The target is an ester cyclase from Halobacteria: MLTDSETQIVDRYVEEILSDDNFAVADEILAPDFVIHGLQTLRGRESFIEVQSTVLRKAFPDLTFDVEDMFGDGNKVGVRATIRGTHQGEYLGIAATGRQVEVETTMILRVSDGQIEEVWPVMDSLTWFQQLGAVPTMDWQEEE

The starting antibody Fv, with its heavy (H:) and light (L:) chains each numbered sequentially: VH: QVQLQESGPGLVKPSQTLSLTCSFSGFPFNHIDINIGWIRQPSGKGLEWLAYISVYGITTYNPSLKSRLTISKDTSKNQVSLKITSVTAADTAVYFCARALSAVAQYWGQGTLVTVSS VL: DIQMTQSTSSLSASVGDRVTITCRASQRISKHVAWYQQKPGKAVKLLIYYISLLRSGVPSRFSGSGSGTDYTLTISSLQQEDFATYFCQQVLSDPYTFGQGTKLEIK

Computed backbone of the complex, before any changes:
């Protein structure tokens, strides 16, 4: 069962940290020993904020996470969201392309004592890199 | 603890190739956003970024020097190397190895002086 | 290429002073500014990134601010160990250019 407290803190994480650059609230929202298991595991609030600010806001200054679904069980919260942005800066050695990205992500968040302690996100990385032009797409219907 | 140690020839004659090696320890080089590379400082002057290389071998070079620079890595030895061809006196500098998140240089070596002189 | 200009090459100040070092970019850089401290015989140290985010272990007397093309590093109460050369850097796009540096010296 999703509590009001869990809803509020997860909404703030997605809106203020992931979708805005309001990193000043990180000490309020994220536990001191925060861990996120994304493309790589980042340990500690500072390491996560460094990537969000230095890498992601450079590449996608307008990046947003739009929540589509949220539910809870015990100390875990599940979120389904849509990531949207425009590739307007260098990203992993790829110069800005101006391309739009729109992919689905899911995440499981562990929440305790009013803070997020651990996050397991999963993103559709193949579609993400295809939309950036870094991986070719397949034409499955060419011979019909 | 993150450590970066530069090694180089000290003295190089004009027109030769300058080779530098950065040996690093205290972290695995497996993060997609981490770059290792080189920044230099001529005596009494400012800092100049030269090149970065990622764990997947993606390289970026300072465009003003790109035709003369080659950065490479040897993951099994925890080393990143830089070559600068056709050196002149303008290449005399202290050369720093750096570990960067994207381009933010979070850790720097002590630097090694290379003098180009006949 | 984005140029970073630190118009002041050296400053003299006393312990306890408030010191401000400025840096101007030739175009908007969307908060992608870092500040470094260099002392003779020591490794260069990252102080601040993303205009104002303090690196762990950097004393709170250091702060950063700015917007658009104009950025500042402030030391609120100068300490003996703060006499050093300070560089800004834009980290938005290659080449990742530095300012010329500002040397902070004992008055």
């Amino acid at each position: 069962m999703l509590t009001d407290s869990e809803t509020q803190i997860v909404d703030r994480y997605v809106e203020e940290i992931l979708s805005d650059d309001n990193f000043a609230v990180a000490d309020e929202i994220l536990a001191p020993d925060f861990v996120i298991h994304g493309l790589q595991t980042l340990r500690g609030r500072e390491s996560f904020i460094e990537v969000q600010s230095t890498v992601l806001r450079k590449a996608f200054p307008d990046l947003t996470f739009d929540v589509e679904d949220m539910f809870g069980d015990g100390n875990k919260v599940g979120v389904r969201a849509t990531i949207r942005g425009t590739h307007q800066g260098e990203y992993l050695g790829i110069a800005a392309t101006g391309r739009q990205v729109e992919v689905e992500t899911t995440m499981i968040l562990r929440v305790s004592d009013g803070q997020i302690e651990e996050v397991w996100p999963v993103m559709d990385s193949l579609t993400w890199f295809q939309q950036l032009g870094a991986v070719p797409t397949m034409d499955w219907q060419e011979e019909e | 603890q993150v450590q970066l140690q530069e090694s180089g020839p000290g003295l190089v004659k004009p027109s030769q190739t300058l080779s530098l090696t950065c040996s690093f320890s205290g972290f695995p080089f497996n993060h997609i956003d981490i770059n290792i590379g080189w920044i230099r400082q001529p005596s009494g002057k400012g800092l100049e970024w030269l090149a970065y290389i990622s764990v997947y071998g993606i390289t970026t070079y300072n465009p003003s020097l790109k035709s003369r620079l080659t950065i490479s890595k040897d993951t099994s030895k925890n080393q990143v190397s830089l070559k600068i061809t056709s050196v002149t006196a303008a290449d005399t500098a202290v050369y720093f190895c750096a570990r960067a998140l994207s381009a933010v240089a979070q850790y720097w070596g002590q630097g090694t002086l290379v003098t180009v002189s006949s | 290429d984005i140029q970073m200009t630190q118009s002041t090459s050296s400053l003299s100040a006393s312990v306890g002073d408030r010191v401000t070092i400025t840096c101007r970019a030739s175009q908007r850089i969307s908060k992608h500014v870092a500040w470094y401290q260099q002392k003779p015989g020591k490794a260069v140290k990252l102080l601040i990134y993303y205009i104002s985010l303090l690196r762990s272990g950097v004393p709170s007397r250091f702060s950063g601010s700015g917007s658009g093309t104009d950025y500042t590093l402030t030391i609120s109460s100068l300490q003996q160990e703060d006499f050093a050369t300070y560089f800004c850097q834009q980290v938005l796009s290659d080449p990742y250019t530095f300012g010329q540096g500002t040397k902070l010296e004992i008055k």

Every structure and every change in binding described here is a computed prediction, not a measurement.

In which direction do leucine in place of H:Ile32 and aspartate in place of L:Leu54 push predicted binding? H:Ile32, in CDR-H1, rests against target Leu39 and Leu92, while L:Leu54, in CDR-L2, only grazes target Glu46.

Result: Sharply downward, so the starting antibody remains the working design. The mutant has no reliable placement on the target. Leucine branches differently from isoleucine and may fit the hydrophobic patch poorly, or aspartate may repel target Glu46; the effects cannot be separated.

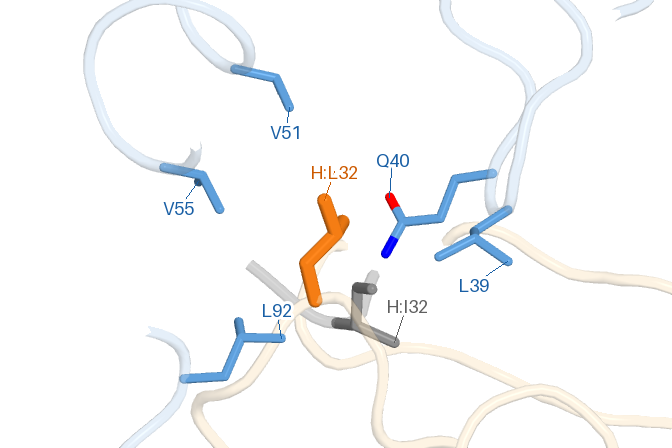
Leucine in place of H:Ile32 near target Leu39 and Leu92, with the old side chain gray, the new one orange and target residues blue. The close-ups each come from a single predicted structure, whose polar contacts are dashed; the text counts only contacts that most of the models share.

Would leucine in place of L:Tyr96 hurt how this binder is predicted to stick? This CDR-L3 tyrosine lightly brushes target Lys58 and Glu90.

Result: Yes, it is predicted to hurt badly, and the tyrosine stays. No dependable bound arrangement emerges. Such light contacts hardly explain so large a loss, though the ring may help support the neighboring loops.

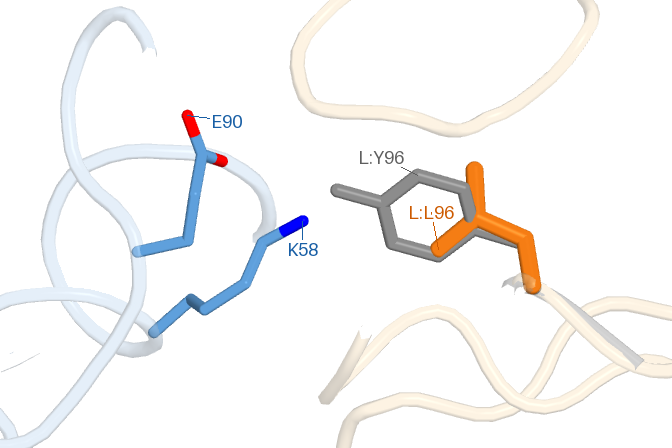
Leucine in place of L:Tyr96, with target Lys58 and Glu90.

Would histidine in place of L:Arg55 be a gain or a loss for modelled binding? The arginine, in CDR-L2, just reaches target Glu46 and Glu50.

Result: A large predicted loss, and the mutation is dropped. The complex is too uncertain to assign contacts. Histidine is shorter and mostly uncharged, so it probably gives up an attraction to this acidic stretch of helix, which can act without close contact.

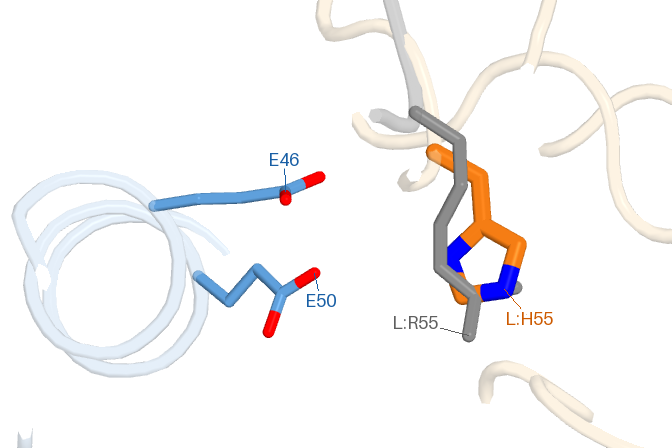
Histidine in place of L:Arg55, with target Glu46 and Glu50.

Are tryptophan in place of H:Ile32 and isoleucine in place of L:Val91 expected to enhance or reduce affinity? H:Ile32 lies against target Leu39 and Leu92, and the backbone of L:Val91, in CDR-L3, hydrogen-bonds to target Lys58.

Result: They are expected to reduce it greatly, and neither is kept. The antibody no longer settles convincingly on the target. Both replacements add bulk, so crowding is plausible at either site.

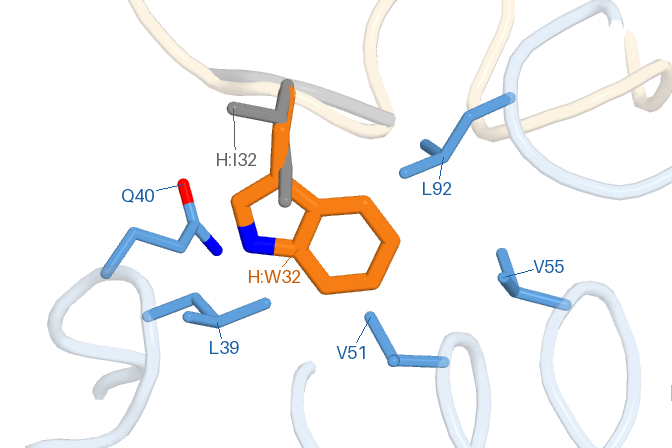
Tryptophan in place of H:Ile32, with target Leu39, Gln40 and Leu92.

Which way do threonine in place of H:Ile58 and lysine in place of L:Tyr96 move computed binding? H:Ile58, in CDR-H2, sits against target Gly93, and L:Tyr96 skims target Lys58 and Glu90.

Result: Far downward, leaving the working design unchanged. There is no trustworthy complex to inspect. Threonine offers less nonpolar surface to the target's glycine, and lysine removes the aromatic ring. Since replacing L:Tyr96 alone is already costly, the part played by threonine is unclear.

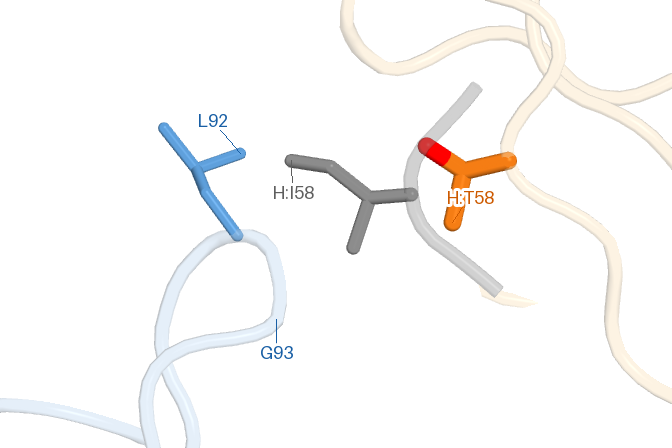
Threonine in place of H:Ile58, with target Leu92 and Gly93.

Would threonine in place of L:Leu53 hurt the predicted grip on the target? This CDR-L2 leucine leans on target Phe23.

Result: Yes, the predicted damage is severe, and leucine is retained. The mutant cannot be positioned with any certainty. A shorter, more polar side chain likely covers the phenylalanine ring poorly.

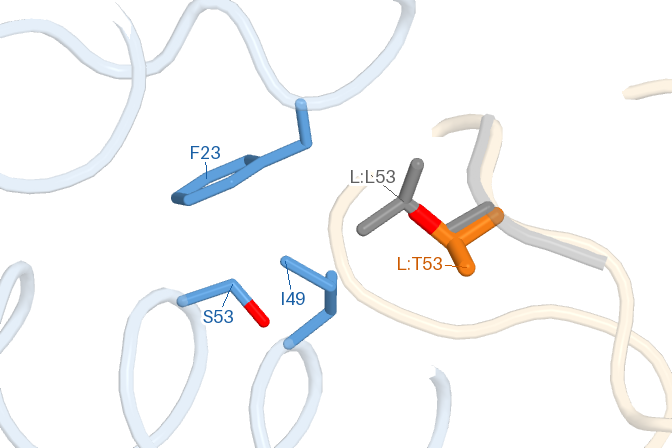
Threonine in place of L:Leu53, with target Phe23, Ile49 and Ser53.

Would asparagine in place of both H:His31 and H:Ser54 be a gain or a loss for predicted binding? H:His31, in CDR-H1, touches and hydrogen-bonds to target Gln40, whereas H:Ser54, in CDR-H2, has no consistent partner on the target.

Result: A predicted gain, and this mutant becomes the working design. H:Asn31 keeps the same interactions with target Gln40, and H:Asn54 makes no lasting contact here. An amide is a reasonable partner for glutamine, but the contacts neither explain the gain nor show which mutation supplies it.

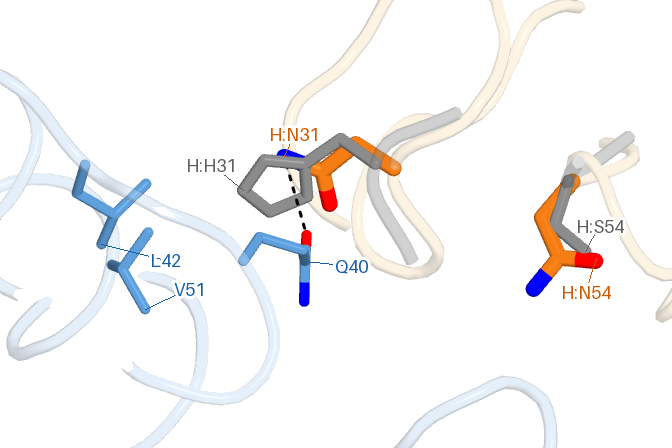
Asparagine in place of H:His31 and of H:Ser54, with target Gln40, Leu42 and Val51.

Are lysine in place of L:Tyr49 and threonine in place of L:Arg55 expected to be affinity-enhancing or affinity-reducing? L:Tyr49, a framework residue, lies against target Glu50, and L:Arg55 grazes target Glu46.

Result: Expected to be strongly reducing, so both are discarded. No credible binding mode appears. Lysine might seem suited to the glutamates, but it apparently cannot make up for losing the ring and the arginine together. Either change could be responsible.

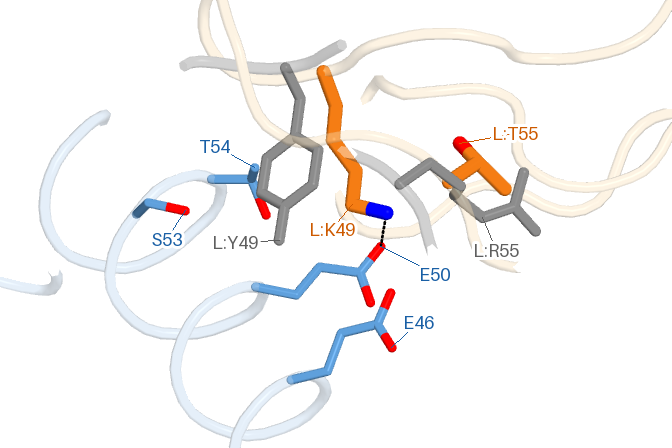
Lysine in place of L:Tyr49 and threonine in place of L:Arg55, with target Glu46 and Glu50.

In which direction does arginine in place of L:Tyr96 push modelled binding? In the current working design, the tyrosine hydrogen-bonds to target Glu90.

Result: Steeply downward, and tyrosine is kept. Arginine could in principle pair with that glutamate, yet the mutant finds no well-defined position. Leucine, lysine and arginine all accompany large predicted losses here, lysine as part of a pair. This suggests that the site needs tyrosine's shape or hydroxyl, beyond simple hydrophobicity or positive charge.

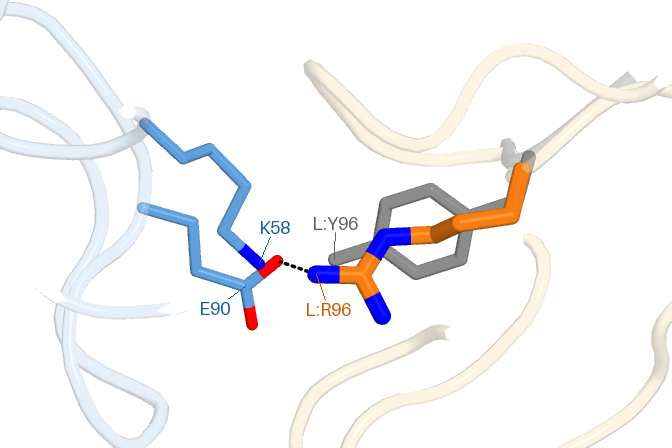
Arginine in place of L:Tyr96, with target Lys58 and Glu90.

Would glycine in place of H:Asp33 hurt how the antibody is expected to stick? This CDR-H1 aspartate presses against target Val55.

Result: No, it is actually predicted to help a great deal, and the mutation joins the working design. H:Gly33 only brushes target Leu92. Elsewhere, H:Ile32 regains its contact with target Leu39 and H:Ser102 adds a hydrogen bond to target Glu90, while H:Asn31 loses its hydrogen bond to target Gln40. The likely benefit is removing a charge from a hydrophobic surface, where shedding water is costly. Glycine may also let the loop settle differently.

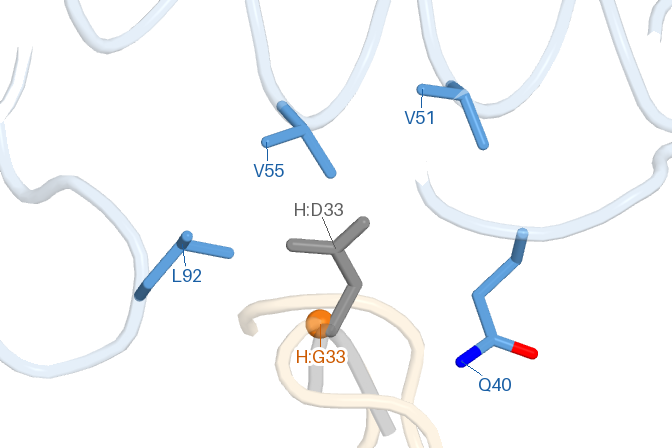
Glycine in place of H:Asp33, with target Gln40, Val51, Val55 and Leu92.

Would arginine in place of H:Ala103, with phenylalanine in place of L:Tyr50, be a gain or a loss for computed binding? H:Ala103, in CDR-H3, just reaches target Lys58. L:Tyr50, in CDR-L2, hydrogen-bonds to target Asp21 and nestles among that residue, Phe23, Ser53 and Arg57.

Result: A heavy predicted loss, and neither mutation is carried forward. The bound arrangement becomes unreliable. Phenylalanine lacks the hydroxyl to bond with target Asp21, and arginine brings bulk and like charge toward target Lys58. Either or both may be the cause.

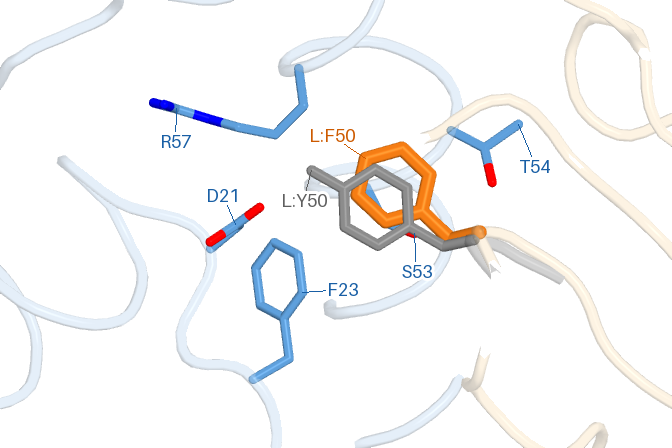
Phenylalanine in place of L:Tyr50, with target Asp21, Phe23, Ser53 and Arg57.

Are tyrosine in place of H:Gly33 and alanine in place of L:Ile51 expected to enhance or reduce affinity? H:Gly33 has only a glancing contact with target Leu92, and L:Ile51, in CDR-L2, has no regular contact with the target.

Result: They are expected to enhance it, and both enter the working design. H:Tyr33 fits against target Gln40, Val51, Val55 and Leu92, while L:Ala51 stays out of steady contact. L:His32 now meets target Arg57, and H:Leu101 gives up target Val55. The uncharged ring plausibly fills a largely hydrophobic space that aspartate suits poorly and glycine leaves empty, although a contribution from the alanine cannot be excluded.

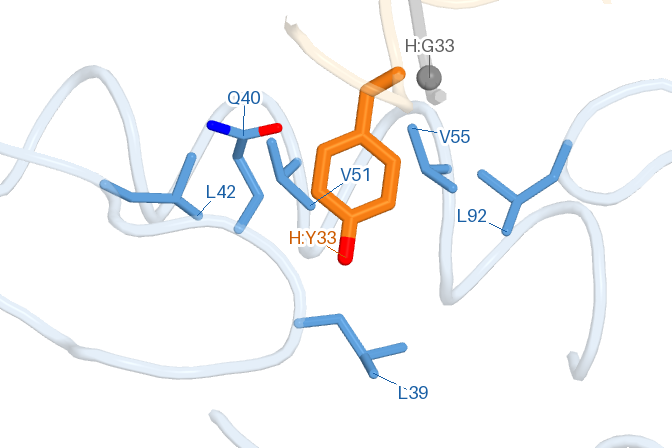
Tyrosine in place of H:Gly33, with target Gln40, Val51, Val55 and Leu92.

Which way do proline in place of H:Ala105 and valine in place of L:Ile29 push predicted binding? They sit in CDR-H3 and CDR-L1 respectively, and neither old residue consistently touches the target.

Result: Nowhere much; it stays about level, and the mutations are not adopted. The new residues also lack steady contacts, and their loops seem to tolerate the pair.

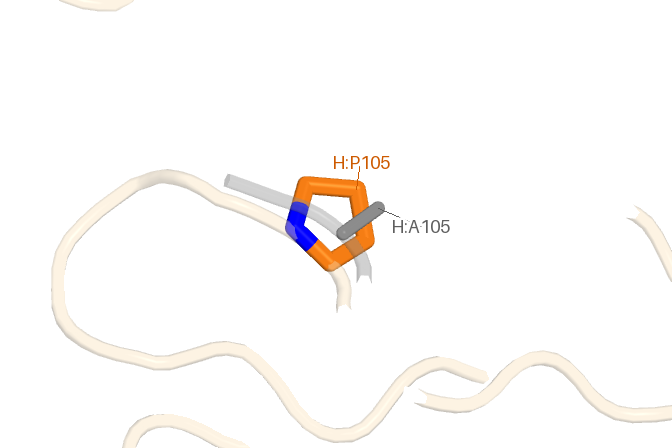
Proline in place of H:Ala105, with no target residue near enough to be drawn.

Would aspartate in place of L:Tyr50 hurt modelled binding? The tyrosine hydrogen-bonds to target Asp21 and lies against it, along with target Phe23 and Ser53.

Result: Yes, it is predicted to hurt, and the working design stands. L:Asp50 keeps only the contact with target Ser53. The salt bridge from L:Lys31 to target Asp21 disappears, as does the contact of L:His32 with target Arg57, though H:Leu101 recovers target Val55. Losing the ring and placing an acid near target Asp21 probably both contribute.

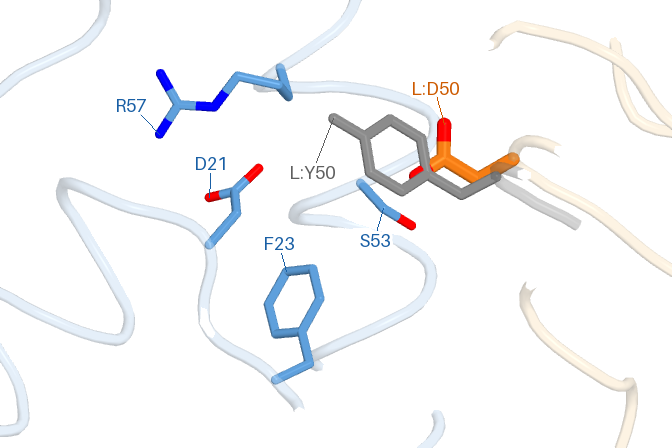
Aspartate in place of L:Tyr50, with target Asp21, Phe23, Ser53 and Arg57.

The highest-ranked design of the series carries H:Asn31, H:Tyr33, H:Asn54 and L:Ala51, and is predicted to bind far better than the start, with a confidently modelled interface. Its sequence is: VH: QVQLQESGPGLVKPSQTLSLTCSFSGFPFNNIYINIGWIRQPSGKGLEWLAYINVYGITTYNPSLKSRLTISKDTSKNQVSLKITSVTAADTAVYFCARALSAVAQYWGQGTLVTVSS VL: DIQMTQSTSSLSASVGDRVTITCRASQRISKHVAWYQQKPGKAVKLLIYYASLLRSGVPSRFSGSGSGTDYTLTISSLQQEDFATYFCQQVLSDPYTFGQGTKLEIK

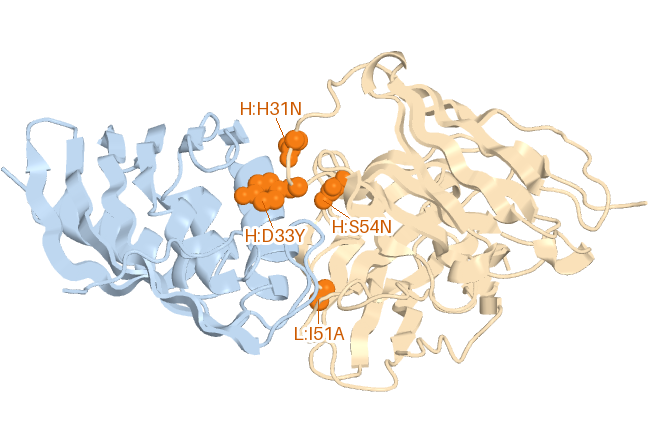
The whole final complex, with the target pale blue, the binder pale orange and the side chains that differ from the start as orange spheres.

What, then, does this target want from a binder? The predictions favor uncharged, largely hydrophobic side chains over target Leu39, Val51, Val55 and Leu92, supplied by H:Ile32 and H:Tyr33. Nonpolar H:Leu101 and H:Val104 cover the helix around target Thr54, and H:Ile58 meets target Gly93. Target Phe23 is best served by L:Leu53 beside L:Tyr50, which also offers a hydrogen bond to target Asp21.

Around these patches, the predictions favor matched polar partners. L:Lys31 pairs with target Asp21, H:Gln106 and L:Tyr49 meet target Glu50, and H:Ser102 bonds to target Lys58 and Glu90, with the backbone of L:Val91 also holding that lysine. In the final complex, H:Asn31 rests on target Gln40 and H:Asn54 bonds to the backbone of target Leu92. Several of these positions are never varied, so their roles rest on the modelled structure alone.

The predictions argue against aspartate in place of H:Tyr33 or L:Tyr50, against a small polar residue in place of L:Leu53 and, from paired mutations only, against reshaping H:Ile32. They also favor keeping L:Arg55 and L:Tyr96, which matter far more than their modest contacts suggest.